# A nanobody against a halobacterial output domain

The target, a Halobacterial output domain-containing protein from Haladaptatus: MSNEDSPNSDDGDPPKGIQLQYDWSSTEPSTAVVETTAQAANCDHRELSPLYDSIDPDAFDAILARTRTNIDTTTSISFTYAGYSVTVHSTGTIHVAPV

The starting nanobody (VHH): QWQLVESGGGLVQAGGSLRLSCTASGFTFSLAFMGWYRQTAGNEREWVAFIFINGNAIYADSVKGRFTISRDNAKNTVYLQMNSLKPEDTAVYYCAALVRRGGYGPGDFDEYWGQGTPVTVSS

Predicted complex (target, then binder):
């Protein structure tokens, strides 16, 4: 992984989308959404709009916690955040792509 | 005391549409997170759609593009418009509400359920 903090318009296009794997027992899904989106946007998470402007993080985490305990591992949730399409799977996978 | 009353279920042929309604009382509806779940015989309940206070909606992938959740705060009502229905959509559909208990975190919500409205989609 190349780590360049400097903004550089010649560094090529941002990724069309990224997919990361999380362990929901150690990371809250709302935290994972912000972290993965920041990586997709190639910025510090503090530069993104607050997740609360799109969804309530506590309610989102509550919904996903119930999904993990009561449903097959194939359940997923999709929404828009910070100009990205975000898909969160009950298995721990997050996919973030530009809208 | 709270109440959630579903309506609009029934029998419909595949490819058809139904609109479910759920009218709420006993809590401040405009501050509740509202959703729909469904359950088939012998299985656990499956969430279907959820609408946040700001109007943003999330859907299970199995219904995305076919179902639309909406809310009318003036009528204390949440709706589920179900289009292009398939036999696998056959289930009892439950209205649910998440209402914050006054603390923070995902474990600090009260959860309220309706009694369910059956939907049967014939092939």
């Amino acid at each position: 992984m190349s780590n360049e903090d400097s903004p550089n318009s010649d560094d090529g296009d941002p990724p069309k989308g990224i997919q990361l794997q999380y362990d929901w027992s150690s990371t809250e899904p709302s935290t994972a959404v912000v972290e993965t989106t920041a990586q997709a946007a190639n910025c510090d998470h503090r530069e993104l709009s607050p997740l609360y402007d799109s969804i309530d993080p506590d309610a989102f985490d509550a919904i996903l916690a119930r999904t993990r305990t009561n449903i097959d591992t194939t359940t997923s949730i999709s929404f828009t955040y910070a100009g990205y399409s975000v898909t969160v799977h009950s298995t721990g996978t997050i996919h973030v792509a530009p809208v | 005391q709270w109440q959630l009353v579903e309506s609009g279920g029934g029998l419909v042929q595949a490819g058809g549409s139904l609109r479910l309604s759920c009218t709420a009382s006993g809590f401040t509806f405009s501050l509740a997170f509202m959703g729909w779940y469904r359950q088939t015989a012998g299985n656990e309940r499956e969430w279907v759609a959820f609408i946040f206070i700001n109007g943003n909606a999330i859907y299970a992938d199995s219904v995305k593009g076919r179902f639309t959740i909406s809310r009318d705060n003036a009528k204390n009502t949440v709706y589920l418009q179900m289009n292009s229905l398939k036999p696998e959509d056959t289930a009892v559909y439950y209205c649910a509400a998440l209402v914050r208990r006054g603390g923070y975190g995902p474990g600090d919500f009260d959860e309220y359920w309706g009694q369910g409205t059956p939907v049967t989609v014939s092939s």

The site spans a helical stretch of the target, with acidic D56 and D58, nonpolar A59, F60 and I63, and basic R66, plus a strand from S76 to F79. Numbering is sequential along each chain and follows no antibody scheme. Below, residues are the binder's unless marked as the target's. All structures and binding effects here are computed, not measured. Each mutant is built on, and compared with, the best design so far, called the reference.

## Facing the target's helix

F50 in CDR2 rests against target I63. What does F50M do to affinity?

Predicted affinity stays about the same, so the reference stands. Methionine also reaches target I63, suggesting that either nonpolar side chain serves.

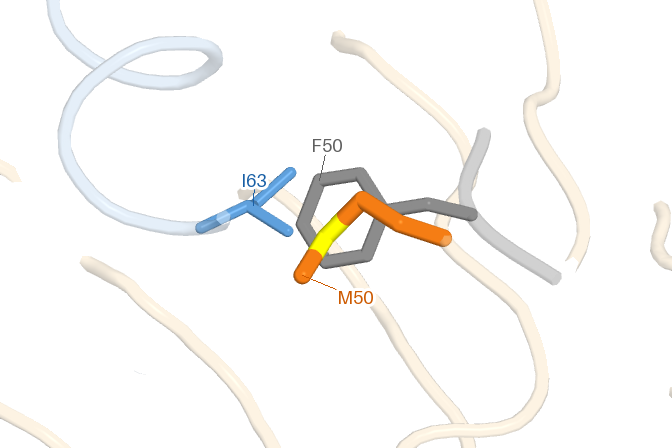
F50M beside target I63, with the old side chain gray, the new one orange and target residues blue. Only one of the repeated predictions is pictured each time, with dashes for its possible hydrogen bonds; only those that persist from model to model count as bonds in the text.

F33 in CDR1 lies against target D56 and A59. Would the F33N mutant bind better or worse?

Better, by prediction, and it becomes the reference. Asparagine only grazes those residues, while CDR2 gains contacts, including I58 with target F60. A smaller, polar residue may let the neighboring loop settle closer.

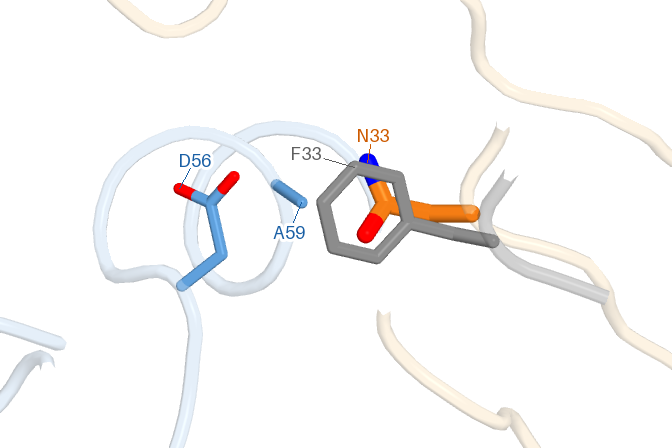
F33N with target D56 and A59.

F52 in CDR2 covers target I55, D56, A59 and I63. Does F52L compromise binding?

Yes, modelled binding weakens. Leucine merely brushes target D56, A59 and I63, and the recently gained CDR2 contacts disappear. It probably cannot fill the space the ring occupies.

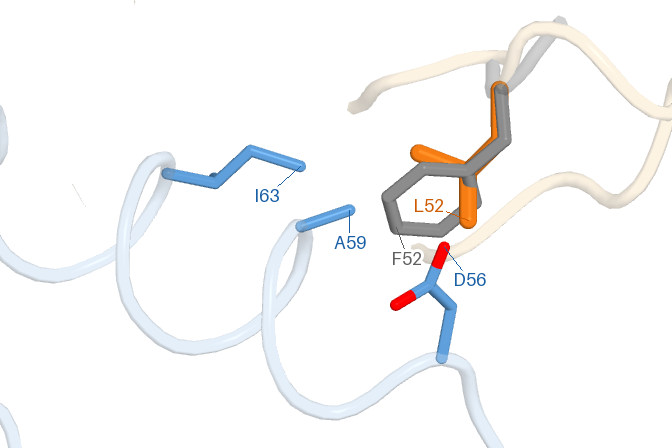
F52L with target D56, A59 and I63, the old binder overlaid on the new pose.

N33 skims target D56 and A59, and F50 meets target I63. What does N33R+F50L do to affinity?

It sharply lowers predicted affinity, and no reliable binding arrangement emerges. Arginine may be too bulky here, but the two mutations cannot be separated.

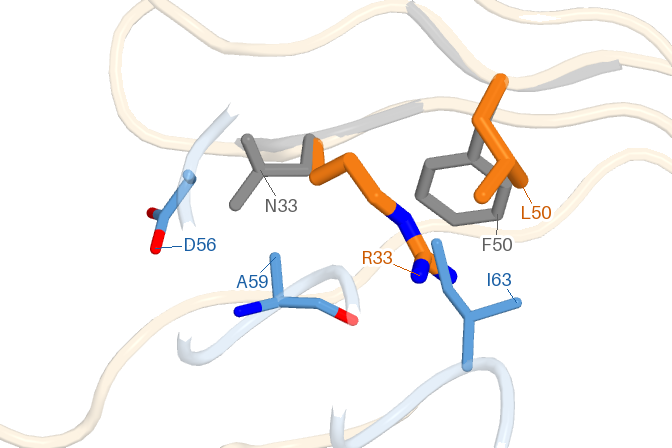
N33R+F50L overlaid on the earlier design's pose, with target D56, A59 and I63.

The F52 ring contacts target I55, D56, A59 and I63. Would F52Y bind better or worse than the reference?

Far worse, the prediction says. The mutant cannot be placed with confidence, perhaps because this snug spot offers the added hydroxyl neither room nor a partner.

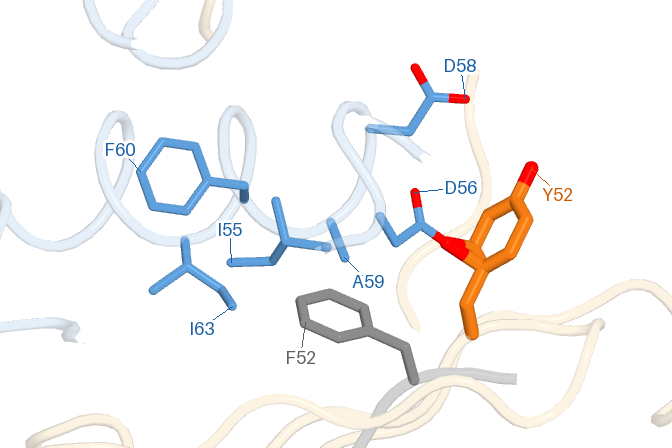
F52Y among target I55, D56, D58, A59, F60 and I63.

## Around the CDR loops

I58 in CDR2 nestles against target F60, I77 and F79. Does I58H compromise binding?

Yes, computed binding is weaker. The nanobody docks differently, with histidine against target D56 and A59. The hydrophobic patch between helix and strand likely disfavors a polar ring.

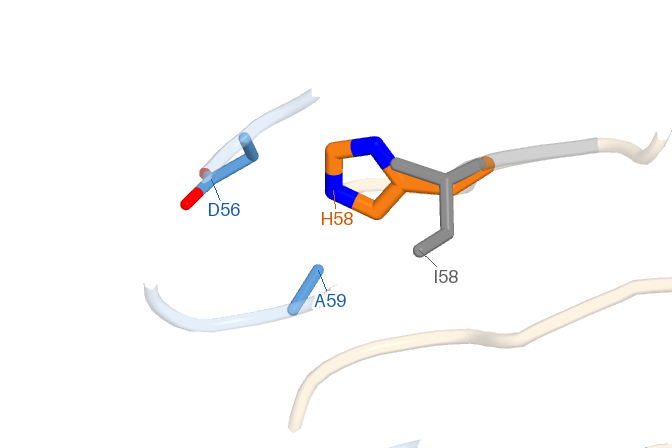
I58H with target D56 and A59, the old binder overlaid on the new pose.

N56 in CDR2 hydrogen-bonds to the backbone of target D53 and S54, while L98 in CDR3 grazes target A59, A62 and I63. How does N56H+L98I affect affinity?

Predicted affinity falls steeply. Isoleucine sits against target A62 and I63, and histidine touches target S54 but makes neither hydrogen bond. Those lost bonds are a plausible cause, though either mutation could contribute.

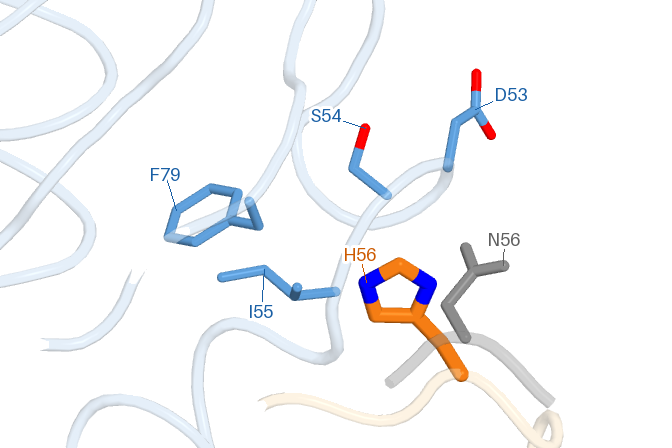
N56H with target D53, S54, I55 and F79.

In CDR3, R100 forms salt bridges with target D56 and D58, and F109 leans on target D58 and A59. Would R100N+F109R bind better or worse?

It is expected to bind far worse. N100 scarcely reaches target Y52 and D56, while R109 meets target A62 and approaches target R66. Lost salt bridges and repulsion between the arginines may both matter.

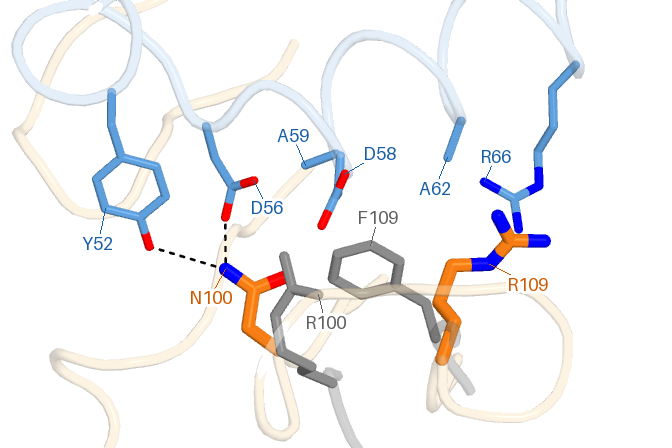
R100N+F109R with target Y52, D56, D58, A59, A62 and R66.

S30 in CDR1 has no lasting target contact, and F50 touches target I63. Does S30R+F50M compromise binding?

No, it is a predicted improvement and becomes the reference. R30 makes no lasting contact either, and M50 stays on target I63. New hydrogen bonds link N33 to target D56 and K64 to the backbone of target S78. F50M alone is neutral in the starting design, which hints at a role for R30, but the mutated residues' own contacts do not explain the gain.

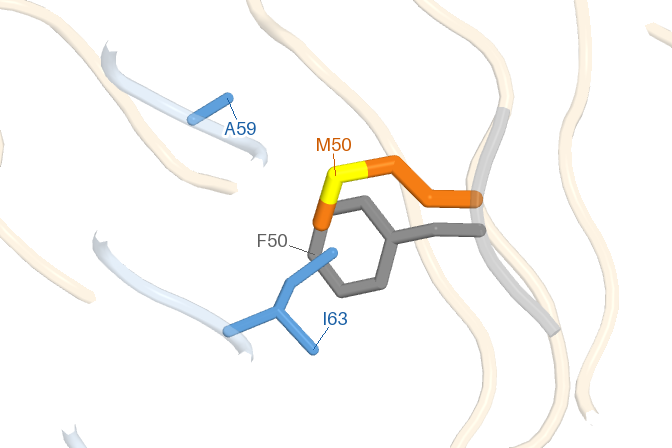
F50M with target A59 and I63.

F109 lies on target D58 and A59, while its neighbor D110 has no stable contact. What does F109L+D110E do to affinity?

It raises computed affinity, and both mutations carry forward. Leucine keeps the same partners, E110 remains unengaged, and N33 now presses against target D56 and A59. A smaller residue at 109 may allow a closer fit, but neither mutation can be credited alone.

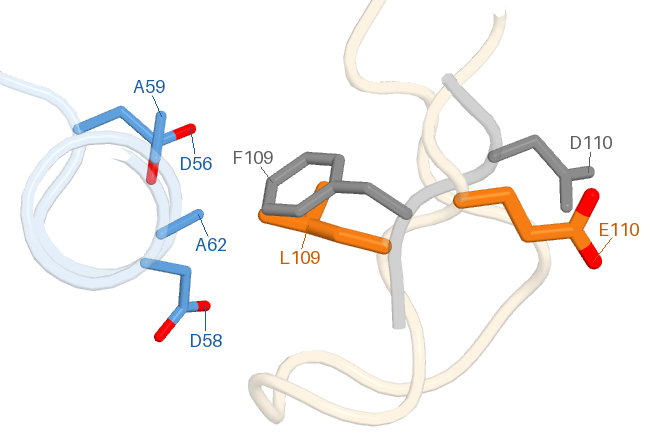
F109L+D110E with target D56, D58, A59 and A62.

## Charged patches and the target's strand

F52 now covers target I55, D56 and A59, and R100 pairs with target D56 and D58. Would F52R+R100F bind better or worse?

Far worse in the prediction, with no dependable placement on the target. Swapping ring and charge probably deprives both of suitable partners.

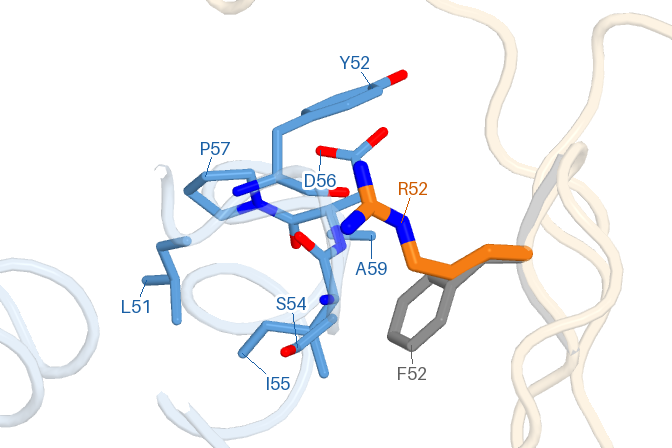
F52R overlaid on the earlier design's pose, with nearby target residues including I55, D56 and A59.

I58 sits among target F60, I77 and F79. Does I58T compromise binding?

Yes, modelled binding suffers badly. Threonine keeps target I77 and hydrogen-bonds to the backbone of target S78, but loses both phenylalanines. As with histidine, a polar side chain seems a poor substitute for hydrophobic packing.

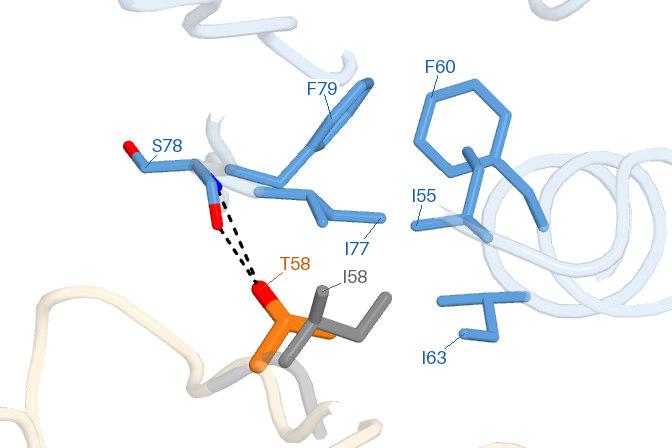
I58T with target I55, F60, I63, I77, S78 and F79.

In CDR3, Y104 has no consistent contact, whereas E111 forms a salt bridge with target R66. How does Y104L+E111V change affinity?

It lowers predicted affinity. Neither new residue engages the target, so the missing salt bridge is the likelier cause, although Y104L could affect the loop's shape.

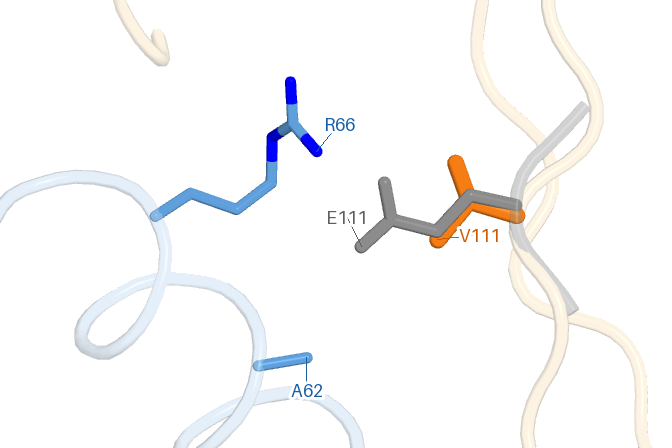
E111V with target A62 and R66.

V99, also in CDR3, has no persistent partner on the target. Would V99I bind better or worse?

Neither: computed binding is about the same, and the reference is kept. Isoleucine finds no partner either, which probably explains why little changes.

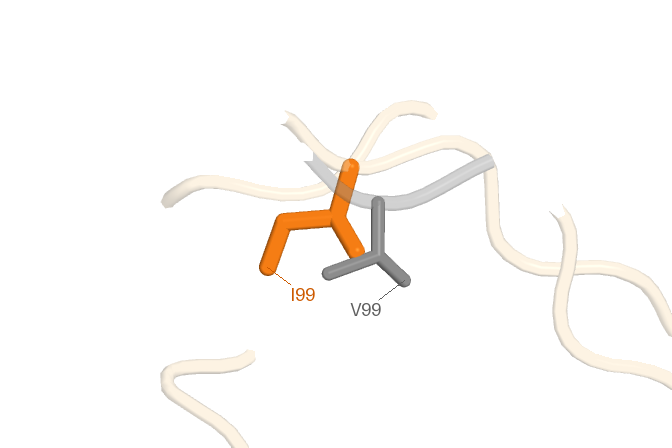
V99I, with no target residue near enough to draw.

F52 rests on target I55, D56 and A59, and R100 bridges to target D56 and D58. Does F52Y+R100T compromise binding?

Yes, severely, according to the prediction, and no trustworthy arrangement results. F52Y alone does the same to an earlier reference, so the cost of R100T is unclear.

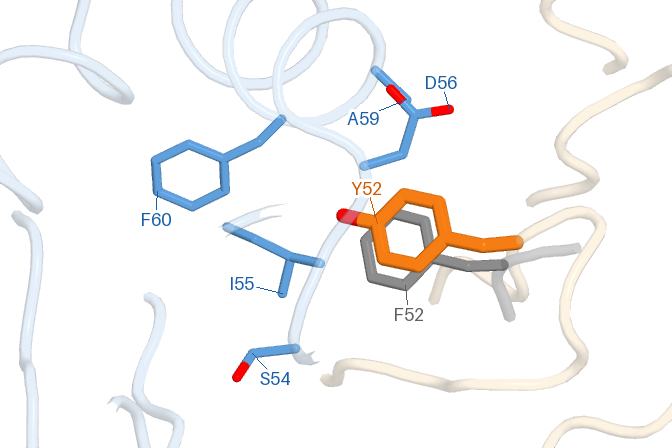
F52Y with target S54, I55, D56, A59 and F60.

## Around target D56

N33 hydrogen-bonds to target D56 and touches target A59, while N56 holds the backbone of target D53 and S54. What does N33F+N56T do to affinity?

It greatly reduces expected affinity. F33 contacts the same residues without the hydrogen bond, T56 hardly reaches target S54, and I58 leaves target F60 and F79. Losing polar anchors may shift CDR2.

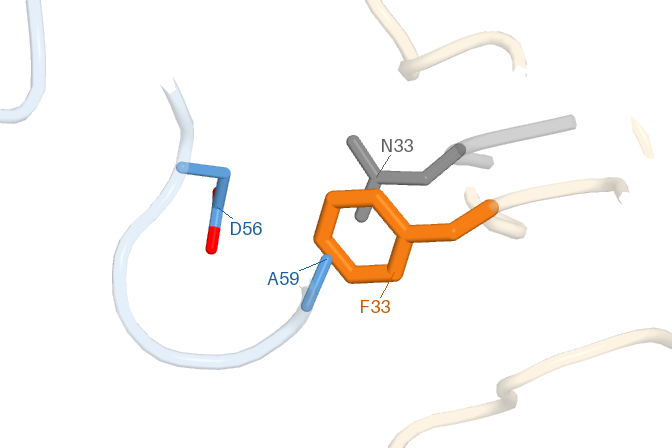
N33F with target D56 and A59.

The same asparagines bond to target D56 and the backbone of target D53 and S54. Would N33K+N56K bind better or worse?

Far worse, as modelled. K56 keeps the backbone bonds, and K33 forms salt bridges with target D56 and D58. However, R100 loses its bridge to target D56, and I58 parts from target F60 and F79. The new charge pairs may come at the expense of existing contacts.

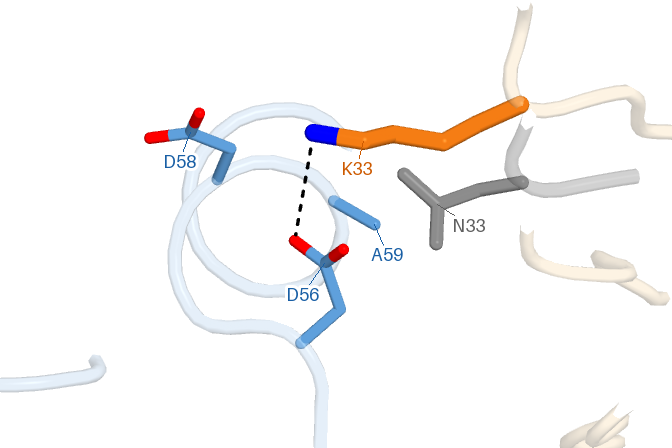
N33K with target D56, D58 and A59.

N33 fits against target D56 and A59, hydrogen-bonding to the former. Does N33H compromise binding?

Yes, predicted binding declines. Histidine retains the hydrogen bond, but both it and F52 lose target A59. Size apparently matters here as well as polarity.

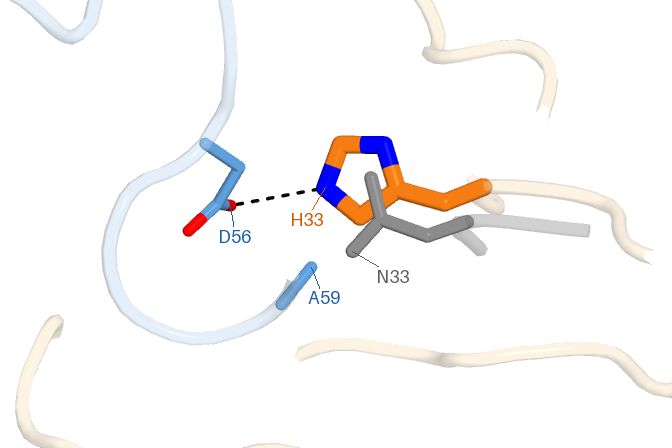
N33H with target D56 and A59.

With N33 bonded to target D56 and touching target A59, what does N33F alone do to affinity?

It lowers computed affinity sharply. The ring touches both residues but cannot make the hydrogen bond. N56 loses its bonds to the target backbone, and I58 loses target F60, suggesting that bulk at 33 displaces CDR2. This mutation could by itself account for the result of N33F+N56T.

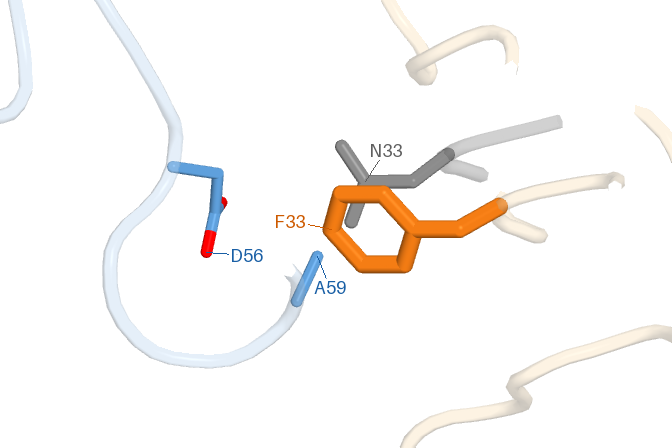
N33F beside target D56 and A59.

## The interface as a whole

The best design carries S30R+F33N+F50M+F109L+D110E. It is predicted to bind far better than the start, with moderate confidence in the modelled interface.

Its sequence: QWQLVESGGGLVQAGGSLRLSCTASGFTFRLANMGWYRQTAGNEREWVAMIFINGNAIYADSVKGRFTISRDNAKNTVYLQMNSLKPEDTAVYYCAALVRRGGYGPGDLEEYWGQGTPVTVSS

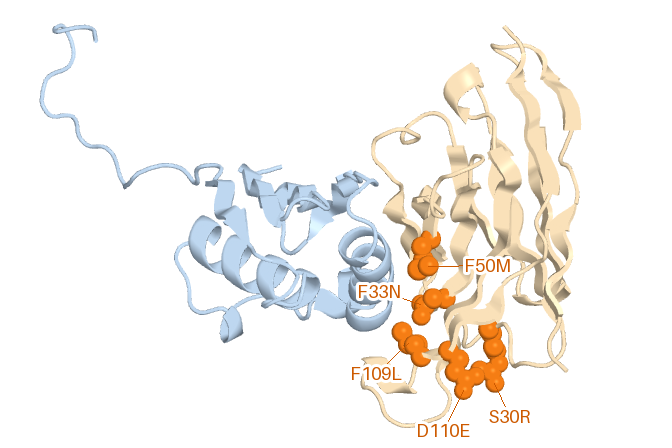
The final complex, with the target pale blue, the binder pale orange and side chains that differ from the start as orange spheres.

The predictions favor a hydrophobic center: phenylalanine at 52 over target I55, D56 and A59, isoleucine at 58 against target F60, I77 and F79, and methionine or phenylalanine at 50 on target I63. Beside it, position 33 does best with small, polar asparagine bonded to target D56.

Less directly, paired mutations support N56 against the target backbone, R100 at target D56 and D58, leucine at 109, and E111 opposite target R66. Framework residues W47, D61 and K64 also contact the target's strand, though no mutant tests them.

The predictions disfavor larger side chains at 33, polar ones at 58, and even modest changes at 52. They also caution against removing the salt bridges or bringing a positive charge close to target R66.